# Fitting a helical minibinder to a bacterial 8-oxo-dGTP diphosphatase

The surface covered on this bacterial 8-oxo-dGTP diphosphatase was a stretch of beta strands bordered by helices and loops. A 69-residue minibinder lay across it, making contact through two helices.

Target sequence: MQIKRSLLLVVACALLDKDDRVLLAKRPPGKSMSGLWEFPGGKIEEAETPEESLIRELKEELGIHVQINDFLPLTFASHSYETFHLLMPFYICRHYKGIPQGQEGQNLKWIFINDLDKYPMPDADKPLVQVLKNFLL

Starting binder sequence: MTKEEKKKLIRRGLHIANQAKFKKFMKVLYLALEHPEDEELAKAMAEEEFEDNAAKLAELEKQMEEVDQ

All structures and binding effects here were computed rather than measured, so they may be mistaken. Each step mutated the current lead, meaning the best design up to that point, and was compared with it. Target residues are always labelled as such, and all others belong to the binder.

## The end of helix 1 and the target's strands

Step 1 was L33V, which was predicted to perform worse against the target than the starting design. Leucine had rested against target L9 and I44, whereas valine only grazed target L9, and E39 lost its hydrogen bond to the backbone of target L7. Valine is a carbon shorter and probably lacked the reach.

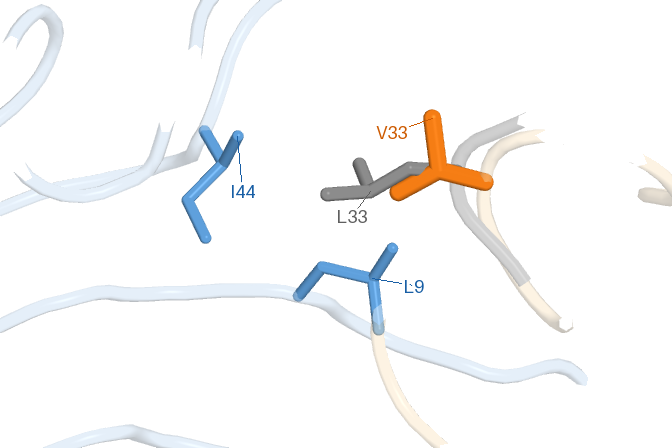
L33V beside target L9 and I44, with the old side chain in gray, the new one in orange and target residues in blue. Only one of the repeated predictions is pictured each time, with dashes for its possible hydrogen bonds; the discussion ignores those that don't recur across predictions.

Step 2 combined R11L, L33Q and L57P, which made the modelled interaction neither stronger nor weaker. Q33 traded leucine's nonpolar contacts for a hydrogen bond to the backbone of target E48, L11 settled against target N134 and L137, and position 57 shifted from target V131 to target Q130. Gains and losses may have cancelled, and the start remained the current lead.

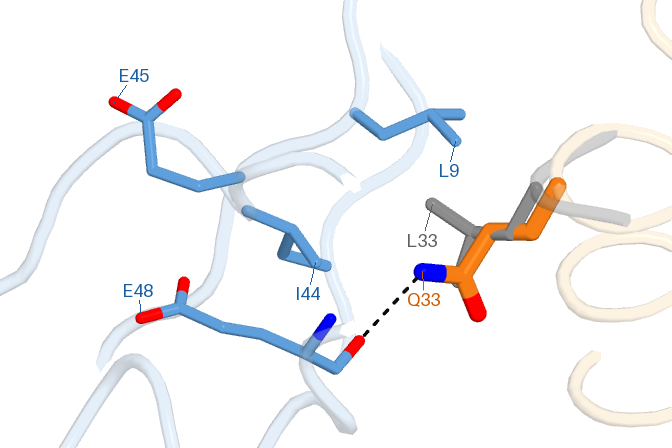
L33Q with target L9, I44, E45 and E48.

Step 3 brought in Q19F, F50N and E61W, giving a far weaker binder by the model's reckoning. Q19 had hydrogen-bonded to the backbone of target P73 and L74, F50 had leaned on target F76, and E61 had skimmed target Q130. The variant could not be placed reliably. Losing the amide's hydrogen bonds or the aromatic contact could have hurt, but no single mutation could be blamed.

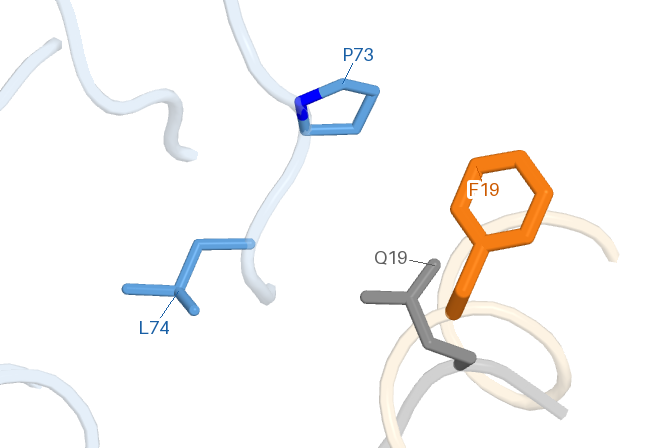
Q19F with target P73 and L74.

Step 4, A32S, was a large setback for predicted binding. Alanine had sat against target L9, and with serine there was no dependable bound structure to inspect. One plausible reading is that a hydroxyl was costly to bury against a leucine side chain, which offers no hydrogen-bond partner.

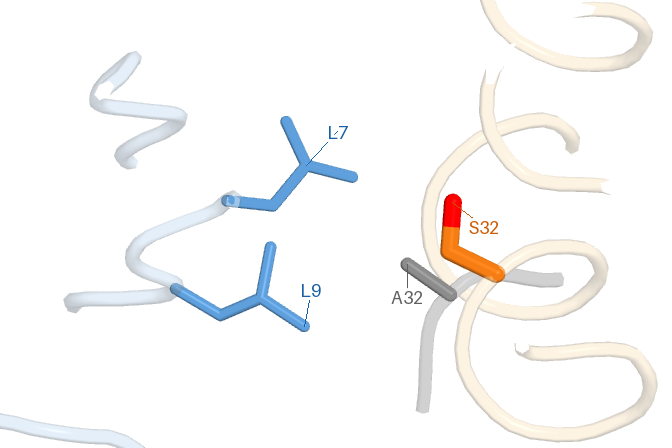
A32S with target L7 and L9.

## Both helices around target F76, L9 and L7

Step 5 was E49V, and this form was predicted to perform far better than the current lead. Glutamate, on helix 2, had made no lasting contact, while valine met the ring of target F76. H15 also gained contact with target F135. A nonpolar side chain likely suited the aromatic surface better than a carboxylate, which prefers water. E49V was carried forward.

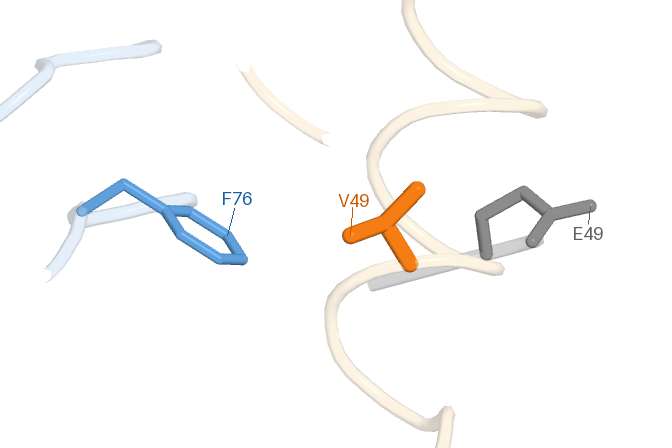
E49V with target F76.

Step 6, L33M, left the computed interaction about as strong as in the current lead. Methionine kept contact with target I44 and exchanged target L9 for target P50. Together with the valine and glutamine variants, this suggested that position 33 accepted different side chains if they were long enough. Leucine stayed.

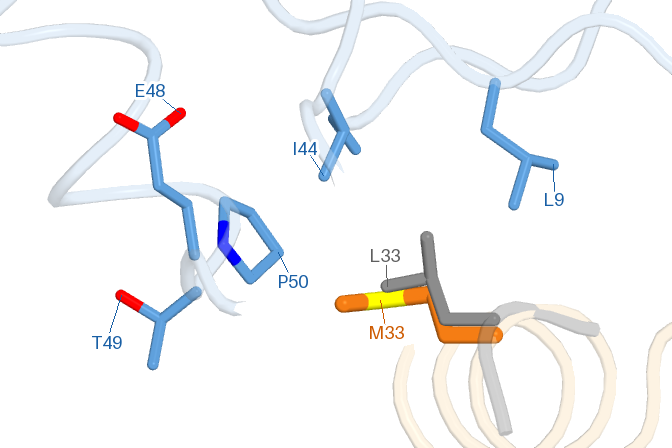
L33M with target L9, I44 and P50.

Step 7 joined L33M with K43I and F50A, and the model rated the variant a stronger binder. K43 had touched target L7 and H85 but held its positive charge near target R5. Isoleucine kept both contacts without that likely repulsion. M33 spanned target L9, I44 and P50, while A50 retained target F76 and released target S78, which gained a hydrogen bond from E47.

Since L33M alone had been neutral, the helix 2 mutations were the likelier contributors, though neither was isolated. All three entered the current lead.

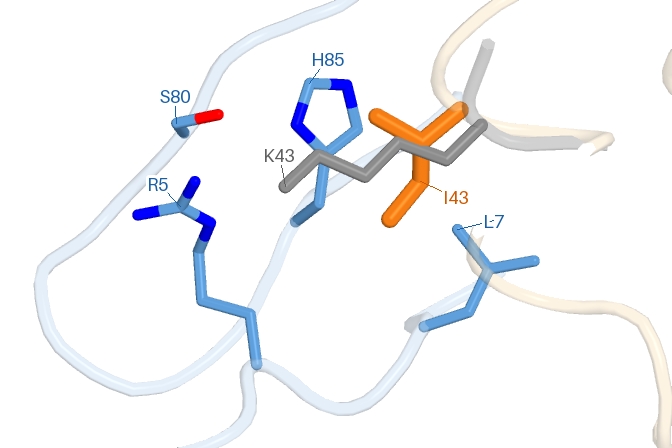
K43I with target R5, L7, S80 and H85.

Step 8 introduced R11V, F25I and I43Q, together a severe setback for modelled binding. F25 had lain across target F76, L87, M88 and P89, and isoleucine no longer reached target M88 or P89. V11 lacked arginine's hydrogen bonds to the backbone of target N134 and L137, Q43 lost target L7, and E47's bond to target S78 disappeared. Removing the broad central ring was a reasonable suspect, but the losses could not be separated.

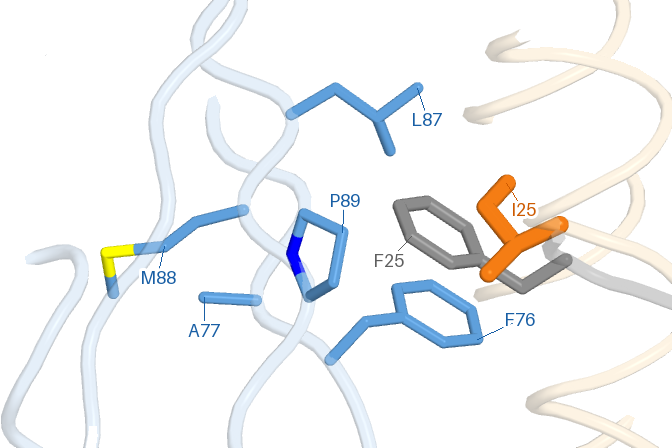
F25I with target F76, L87, M88 and P89.

Step 9 was K21A, predicted to perform better against the target than the current lead. Lysine and alanine both touched target F76 from helix 1. Elsewhere, R11 lost its hydrogen bonds to the target backbone and L29 lost target I44, so the contacts did not explain the gain. Alanine's strong preference for helices may have helped. K21A was kept.

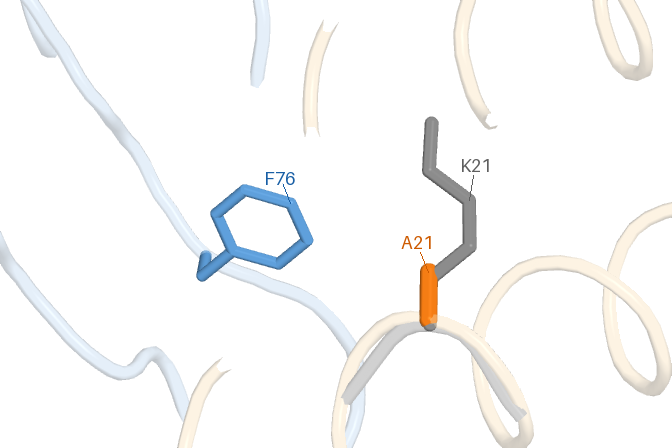
K21A with target F76.

## The rim at the target's C-terminus

Step 10, M64I, neither strengthened nor weakened the predicted interaction. Methionine, late in helix 2, had only brushed target N134, and isoleucine found no consistent partner. There seemed to be little at stake here, and the current lead was unchanged.

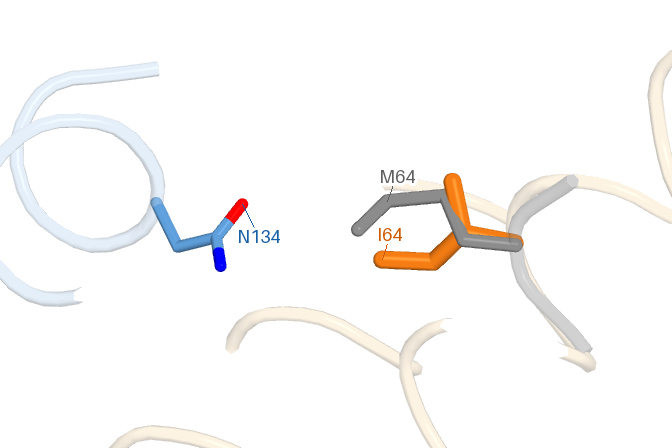
M64I with target N134.

Step 11 took R11L alone, and by the model's reckoning it bound as well as the current lead. Both side chains lay against target N134 and L137, and A32 picked up contact with target L9. Leucine could presumably stand in for the hydrocarbon part of arginine, whose hydrogen bonds had already gone. Arginine was retained.

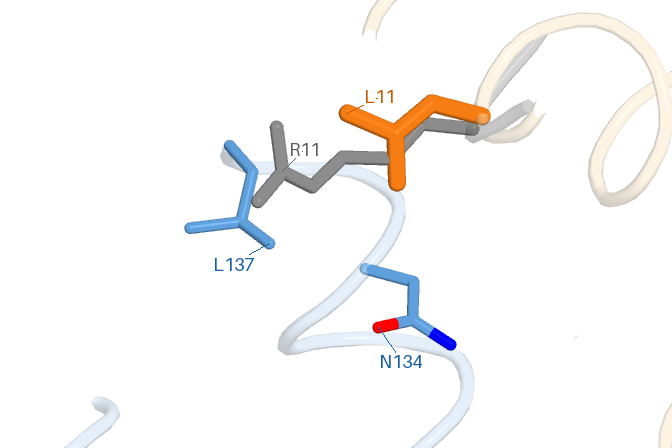
R11L with target N134 and L137.

## Along target H85, L87 and P89

Step 12, I43W, was a neutral change for predicted binding. Tryptophan preserved the contacts with target L7 and H85, reached target R5 and added a hydrogen bond to target H85. The position apparently had room for a large ring, but the extra contacts brought no clear benefit, so isoleucine stayed.

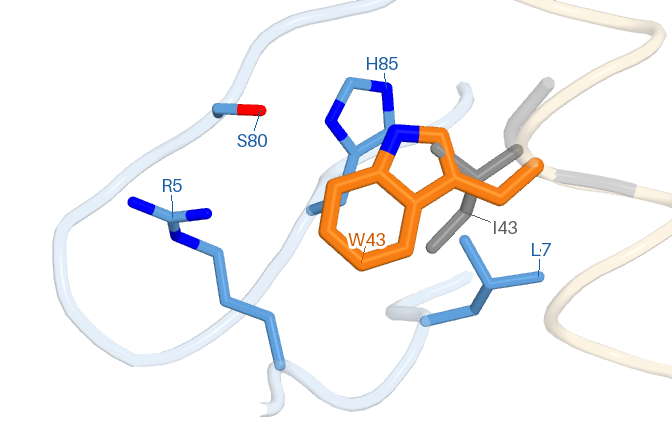
I43W with target R5, L7, S80 and H85.

Step 13 was A46L, a form computed to perform far worse than the current lead. Alanine had nestled against target L87. Leucine touched target S78 as well, while neighbouring E47 lost both its hydrogen bond to that serine and its contact with target H85. The added bulk probably crowded a spot where helix 2 ran close to the strands.

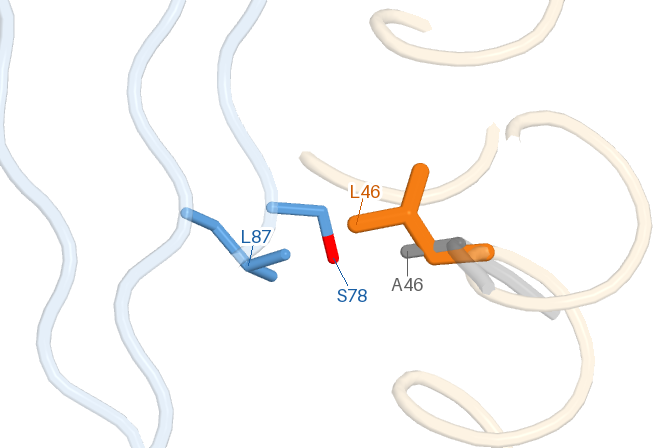
A46L with target S78 and L87.

Step 14, M26I, made no real difference to the modelled strength of the interaction and was not adopted. Methionine had bridged target P50 and P89 from helix 1, whereas isoleucine touched only target P89. The reach to target P50 therefore looked dispensable.

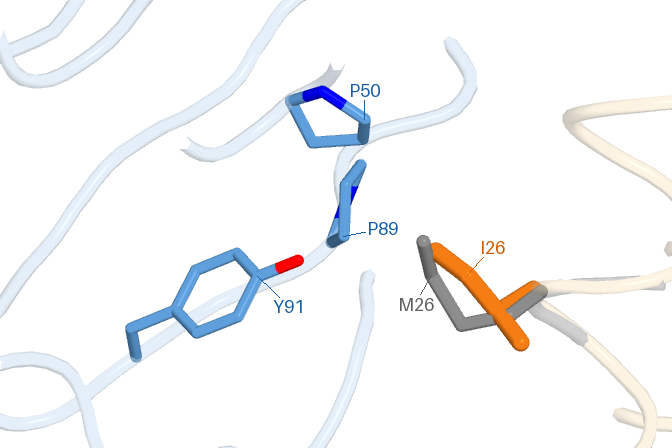
M26I with target P50, P89 and Y91.

Step 15 was E47Q, which the model judged as good a binder as the current lead. Glutamine reproduced glutamate's hydrogen bond to target S78 and its contact with target H85. An amide can accept a hydrogen bond much as a carboxylate does, so the negative charge seemed unnecessary. Glutamate remained.

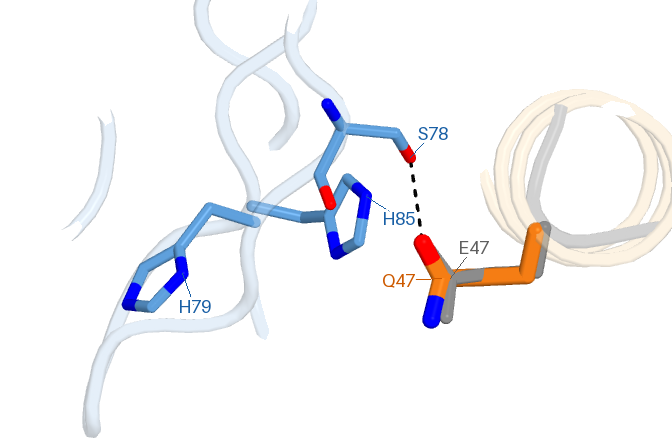
E47Q with target S78, H79 and H85.

## The face of helix 1

Step 16, L29Y, was neutral for computed binding. Leucine had touched target L9 and P89. Tyrosine added target I44, P50 and L87, plus a hydrogen bond to the backbone of target V10, while M26 lost target P50. The cost of fitting a larger, partly polar group may have offset those gains, and the mutation was not kept.

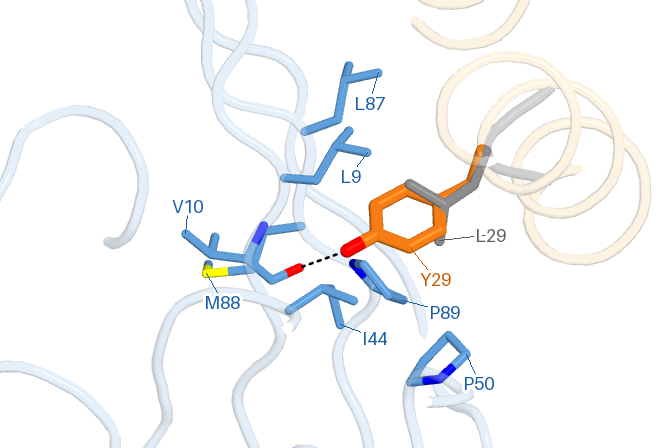
L29Y with target L9, V10, I44, P50, L87 and P89.

Step 17 was A21L, predicted to perform worse than the current lead. Despite its size, leucine made only glancing contact with target F76, which alanine had met squarely. A50 also lost that ring as N53 gained it. With alanine ahead of both lysine and leucine, small size seemed to matter more here than simply removing a charge.

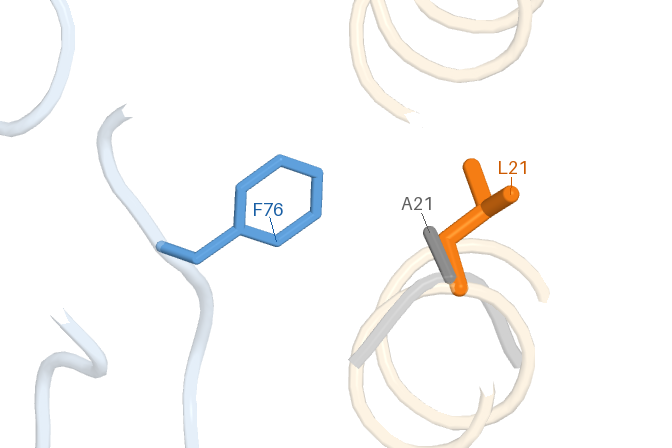
A21L with target F76.

## The interface as a whole

The best design was the one from step 9, carrying K21A, L33M, K43I, E49V and F50A. It was predicted to bind far better than the start, and its interface was modelled with confidence.

Final binder sequence: MTKEEKKKLIRRGLHIANQAAFKKFMKVLYLAMEHPEDEELAIAMAEEVAEDNAAKLAELEKQMEEVDQ

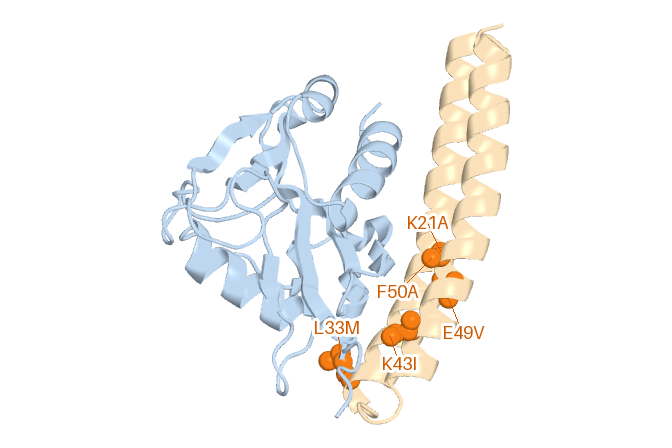
The final complex, with the target in pale blue, the binder in pale orange and side chains that differ from the start as orange spheres.

The predictions favored a largely nonpolar face over the target's strands. F22 and F25 supplied aromatic rings around target P89, and Q19 bonded to the backbone of target P73, although none of these was tested alone. The clearest single gains came beside target F76, from valine at 49 and alanine at 21.

Around that centre, they favored a side chain longer than valine at 33, a hydrophobic one at 43 near target R5 and L7, and a hydrogen-bond partner for target S78 at 47. Positions 11, 26, 29 and 64 tolerated the single replacements tried, and extra contacts alone did not ensure better predicted binding. The mutations to avoid were those that put bulk or polarity where an alanine met a hydrophobic target residue: leucine at 21 and, above all, serine at 32 or leucine at 46.